The target was a DUF4160 domain-containing protein from Aquirufa, possibly a single domain of it.

Target sequence: MPEICRFYGLTIYMFFNDHLPPHFKVKFAEFEANIKILDGSILTGNLPKNKLKLVQAWAEIHTFELITMWDSKIFHSIKPLQ

Starting nanobody, numbered sequentially along the chain: QVQLQESGGGLVQAGGSLRLSCAASGRDFIIFSFGWFRQAPGKEREFVAAIKVYEGTTKYVDSVKGRFTISRDNSKNTVYLEMNSLKPEDTAVYYCGASNRYGGPIDEPGEYSYWGQGTQVTVSS

All structures and binding effects here are model predictions, and experiments might show otherwise.

## Design 1: position 30

My read on p.Ile30Ser was a probable loss in predicted affinity against the starting nanobody. The mutation put a small polar side chain in place of a hydrophobic one in CDR1. Neither version docked convincingly, so contacts could not explain the loss.

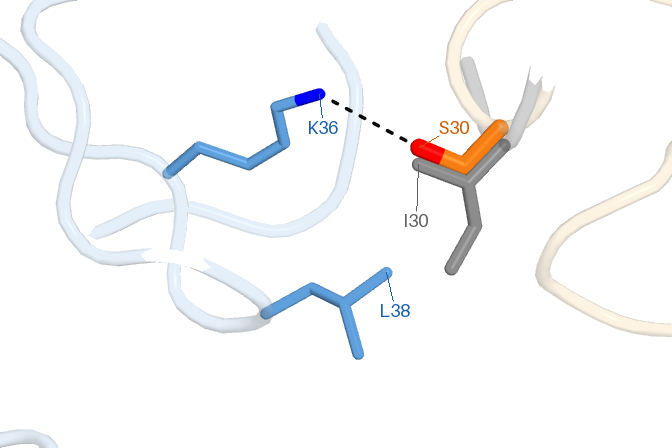
Binder p.Ile30Ser near target Lys36 and Leu38, with the old binder laid onto the new pose (old side chain gray, new one orange, target residues blue). The close-ups each come from a single predicted structure, whose polar contacts are dashed; some don't hold up in repeat predictions, and the text doesn't count them.

## Design 2: positions 28 and 104

The p.Asp28Glu/p.Gly104Arg substitutions greatly enhanced predicted affinity, and the design became the running best. A defined pose emerged, with Glu28 in CDR1 resting against target Phe64, perhaps helped by its extra methylene. Arg104 in CDR3 made no lasting contact. Because the mutations came together, neither could be credited alone.

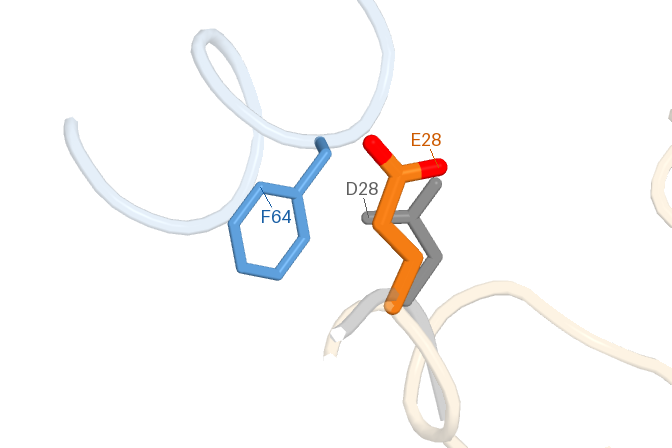
Binder p.Asp28Glu beside target Phe64.

## Design 3: positions 27 and 54

Predicted affinity following p.Arg27Met/p.Tyr54Gly fell sharply relative to the running best. Arg27 in CDR1 had only grazed target Phe64, whereas Tyr54 in CDR2 had packed against target Pro22, Leu38, Ile67 and Asp71 and hydrogen-bonded to Asp71. The variant had no reliable pose. Removing the ring was the likelier cause, though this pair could not establish that.

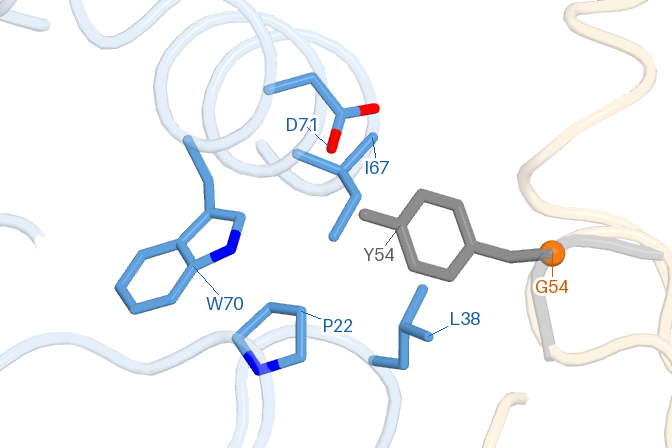
Binder p.Tyr54Gly laid onto the earlier pose, with target Pro22, Leu38, Ile67, Trp70 and Asp71.

## Design 4: position 30

When p.Ile30Gly was introduced, the modelled complex was weaker. Ile30 had leaned on target Phe64, and glycine left nothing to fill that space. Binder Arg27 settled against Phe64 and binder Ile31 reached target Ile67, but these apparently did not make up for the lost hydrophobic contact.

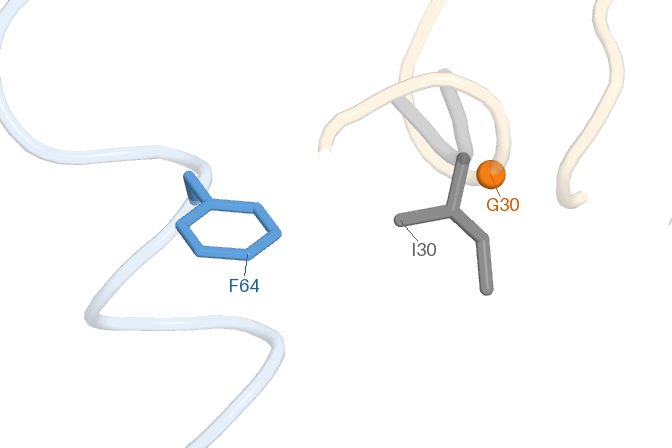
Binder p.Ile30Gly beside target Phe64.

## Design 5: position 55

I read p.Glu55Phe as a large loss in predicted affinity. Glu55 in CDR2 had formed a salt bridge with target Lys36 and lain against target Leu38. With phenylalanine, the binder no longer docked convincingly. A ring could suit the leucine but could not pair with the lysine, which suggested that the charge mattered.

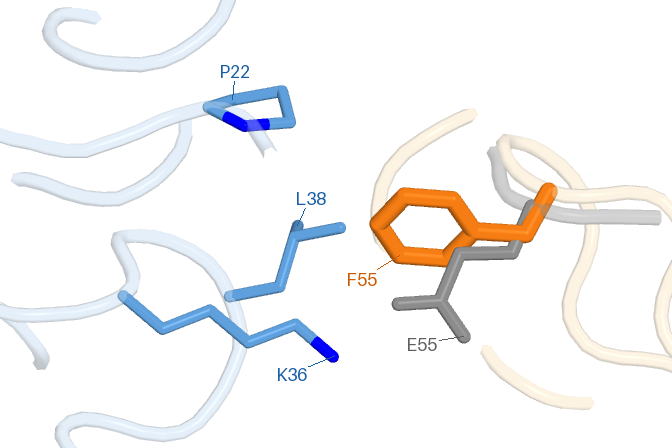
Binder p.Glu55Phe laid onto the earlier pose, with target Pro22, Lys36 and Leu38.

## Design 6: position 28

The p.Glu28Ala substitution greatly reduced predicted affinity. Glu28 had packed against target Phe64, and trimming it to a methyl group left the pose uncertain. Alanine may have been too short to reach the ring, though the missing carboxylate could also have mattered.

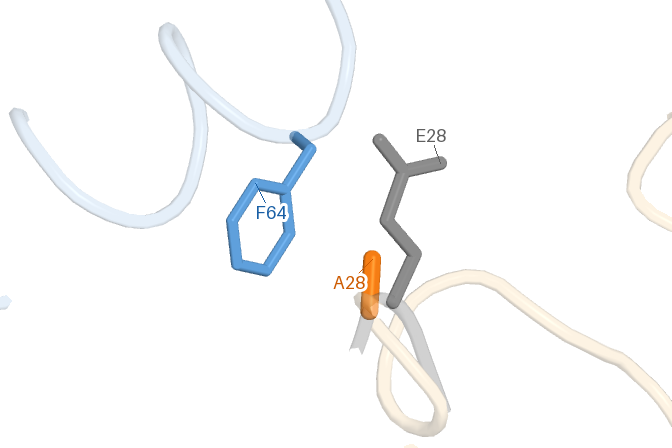
Binder p.Glu28Ala laid onto the earlier pose, with target Phe64.

## Design 7: position 99

Predicted affinity following p.Ser99Asn increased, making this the running best. Neither serine nor asparagine at this CDR3 position held a contact with the target. Elsewhere, binder Asn100 gained a hydrogen bond to target Glu60, binder Arg27 packed against target Phe64, and binder Ile31 met target Leu38. The benefit seemed indirect, perhaps arising from loop shape.

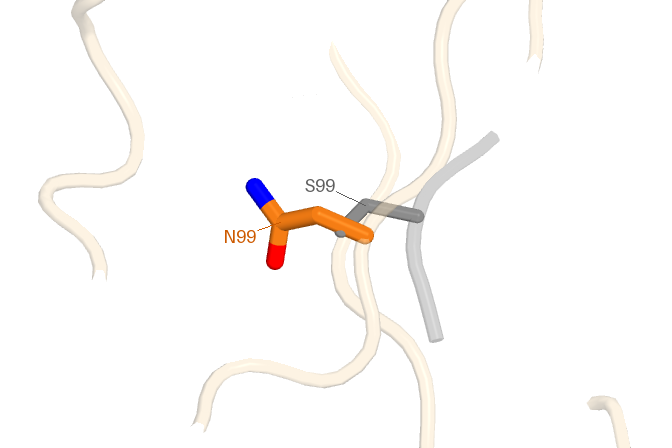
Binder p.Ser99Asn, with no target residue close enough to draw.

## Design 8: positions 27 and 101

With p.Arg27Val/p.Arg101Lys, the modelled complex was weaker. Val27 lost the contact Arg27 had made with target Phe64. In CDR3, Arg101 had sat near the like-charged target Lys36, while Lys101 just brushed target Glu60. Binder Glu55 gained packing on target Leu38, but binder Ile31 left that residue and binder Asn100 let go of Glu60. This design alone could not apportion the loss.

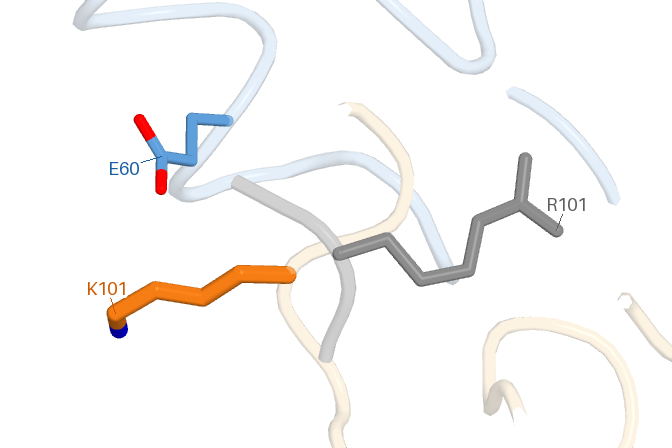
Binder p.Arg101Lys beside target Glu60, with the old binder laid onto the new pose.

## Design 9: position 103

My read on p.Gly103Tyr was a probable drop in predicted affinity. Gly103 in CDR3 had only skimmed target Asp39. Tyrosine hydrogen-bonded to the backbone of target Asp39 and Gly40 and packed against those residues and Glu60. However, the contacts gained with Asn99, made by binder Arg27, Ile31 and Asn100, disappeared. Accommodating the ring may have shifted the binder at a cost exceeding the local gain.

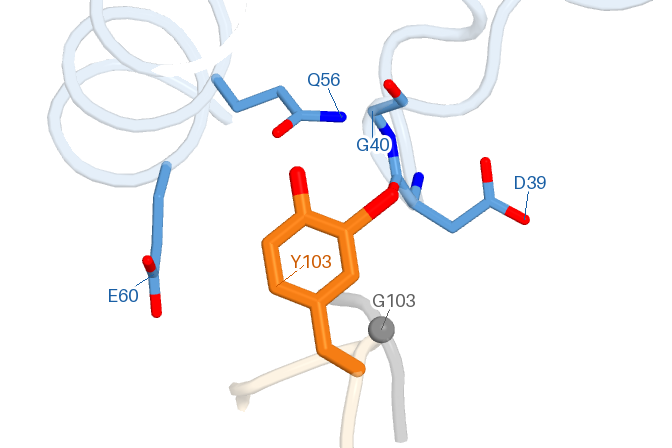
Binder p.Gly103Tyr among target Asp39, Gly40, Gln56 and Glu60.

## Design 10: position 100

The p.Asn100Arg substitution was about neutral for predicted affinity and was not kept. Asn100 had packed against and hydrogen-bonded to target Glu60. Arg100 made no stable contact, but binder Arg101 took over, meeting Glu60 in a salt bridge. Meanwhile, binder Tyr102 lost its hydrogen bond to the target Ile37 backbone and its packing on target Gly40 and Gln56. The gains and losses plausibly cancelled.

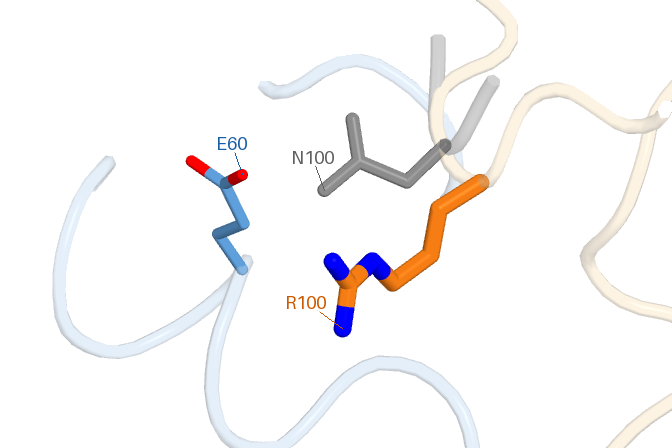
Binder p.Asn100Arg near target Glu60.

## Design 11: position 27

Predicted affinity following p.Arg27Tyr decreased against the running best. Tyrosine packed on target Phe64 as arginine had, so touching that ring was apparently not enough. Binder Glu55 gained contact with target Leu38, while binder Ile31 lost it and binder Asn100 parted from target Glu60. Those shifts did not clearly explain the loss.

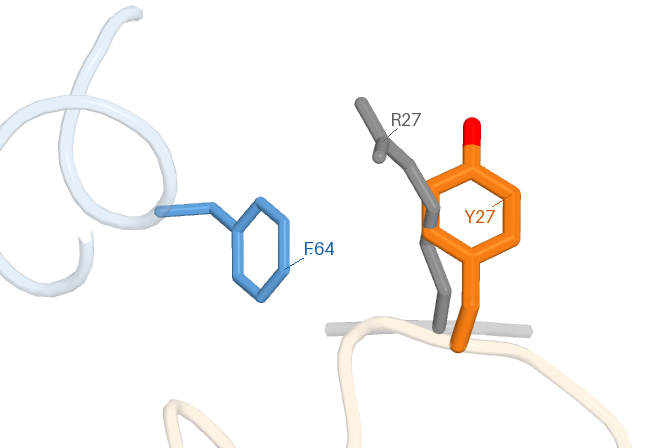
Binder p.Arg27Tyr beside target Phe64.

## Design 12: position 30

When p.Ile30Trp was introduced, the modelled complex was much weaker. Ile30 had nestled against Phe64 and Ile67 on a target helix, and tryptophan left no dependable pose. The indole was probably too bulky. Together with the serine and glycine results, this suggested a preference for a medium-sized hydrophobic side chain.

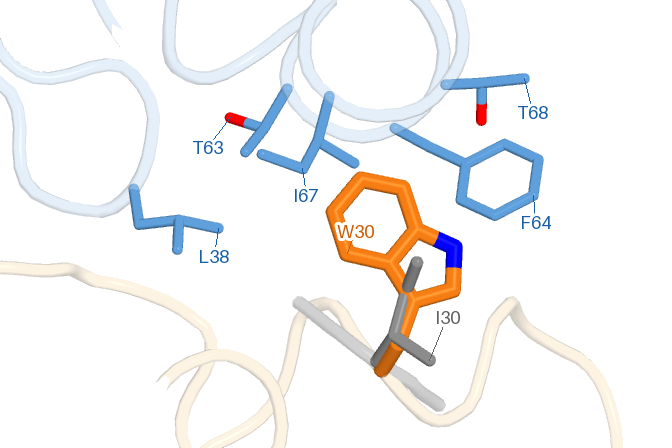
Binder p.Ile30Trp laid onto the earlier pose, with target Leu38, Thr63, Phe64, Ile67 and Thr68.

## Design 13: position 101

I read p.Arg101Lys on its own as a large gain in predicted affinity, and it became the running best. Where arginine had sat close to the positive target Lys36, lysine packed against the acidic target Glu60, plausibly easing repulsion. Binder Tyr102 gained a hydrogen bond to the target Ala59 backbone and another from its own backbone to Glu60. Binder Glu55 also packed on target Leu38. Binder Ile31 lost Leu38 and binder Asn100 lost Glu60, evidently an affordable trade. Design 8 differed from this one only by Val27, which identified valine as the liability there.

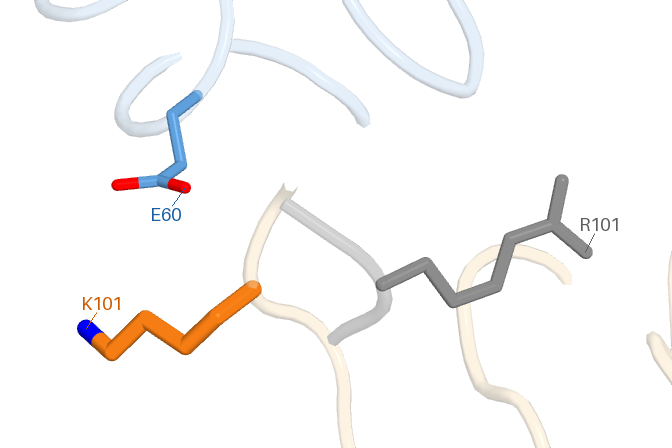
Binder p.Arg101Lys beside target Glu60, with the old binder laid onto the new pose.

## Design 14: positions 57 and 100

The p.Thr57Ile/p.Asn100Lys substitutions left predicted affinity about unchanged and were not carried forward. Neither position 57 in CDR2 nor position 100 in CDR3 held a contact with the target, before or after. Binder Tyr102 added hydrogen bonds to target Thr63 and the target Glu60 backbone, with no evident net benefit.

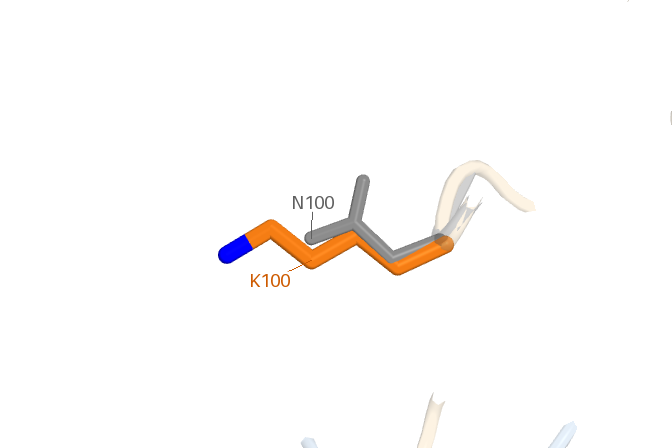
Binder p.Asn100Lys in the double mutant, with no target residue close enough to draw.

## Design 15: position 100

Predicted affinity following p.Asn100Lys alone dropped steeply from the running best. Position 100 again stayed clear of the target, but binder Tyr102 lost its hydrogen bond to the target Ala59 backbone, hinting at a disturbed CDR3. Comparison with design 14 implied that Ile57 had offset the damage, by a route the contacts did not reveal.

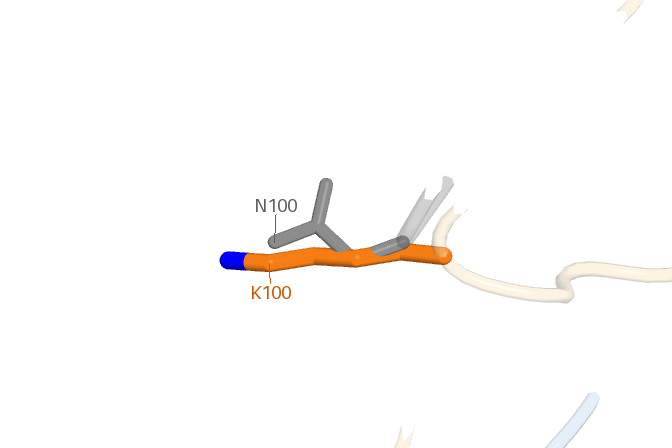
Binder p.Asn100Lys, with no target residue close enough to draw.

## Design 16: position 28

With p.Glu28Tyr, the modelled complex was far weaker. Glu28 had rested on target Phe64, and although tyrosine might in principle stack there, no trustworthy pose remained. Since both a small and a large neutral replacement fared badly, the position seemed to need glutamate's shape, its charge or both.

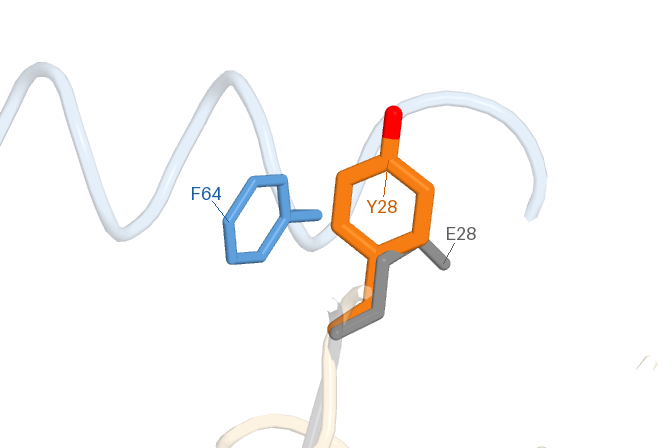
Binder p.Glu28Tyr laid onto the earlier pose, with target Phe64.

## Design 17: position 54

My read on p.Tyr54Ala was a large loss in predicted affinity. Alanine could neither span target Pro22, Leu38, Ile67 and Asp71 nor supply the hydroxyl that had bonded to Asp71, and the pose became unreliable. This single mutation supported the suspicion that removing Tyr54 had hurt design 3.

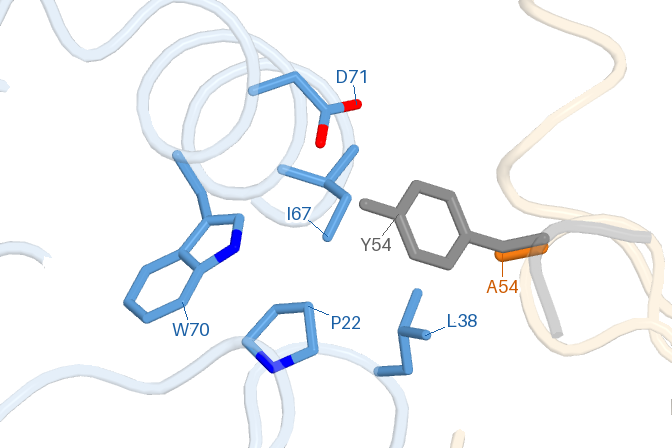
Binder p.Tyr54Ala laid onto the earlier pose, with target Pro22, Leu38, Ile67, Trp70 and Asp71.

## The best design and what the target favors

Design 13 was the best overall, carrying p.Asp28Glu/p.Ser99Asn/p.Arg101Lys/p.Gly104Arg. It had a confidently modelled interface and far better predicted binding than the start.

Final sequence: QVQLQESGGGLVQAGGSLRLSCAASGREFIIFSFGWFRQAPGKEREFVAAIKVYEGTTKYVDSVKGRFTISRDNSKNTVYLEMNSLKPEDTAVYYCGANNKYGRPIDEPGEYSYWGQGTQVTVSS

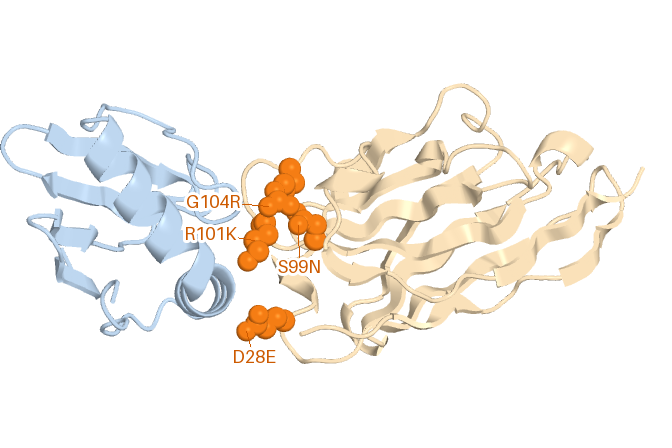
The final complex, with the target pale blue, the binder pale orange and the side chains that differ from the start as orange spheres.

The predictions favored a binder that covered the target's Thr63, Phe64 and Ile67 with CDR1, using glutamate at 28 and isoleucines at 30 and 31. In CDR2, they favored tyrosine at 54, lying across target Pro22, Leu38 and Ile67 and bonding to Asp71, and an acid at 55 to pair with target Lys36.

In CDR3, they favored lysine over arginine at 101, against target Glu60. Beside it, binder Tyr102 packed on target Leu38, Asp39, Gly40, Gln56, Ala59 and Glu60 and hydrogen-bonded to Glu60 and the Ile37 and Ala59 backbones. Like Ile31, it was never mutated, so its importance rested on contacts alone. Binder Arg27, Asn99 and Asn100 appeared worth keeping despite lying outside the final interface.

The predictions disfavored shrinking binder positions 28, 30 or 54, placing aromatic rings at 27, 28, 30, 55 or 103, and introducing valine at 27 or lysine at 100 without a compensating mutation. Extra local contacts did not improve predicted binding when they came at the expense of contacts elsewhere.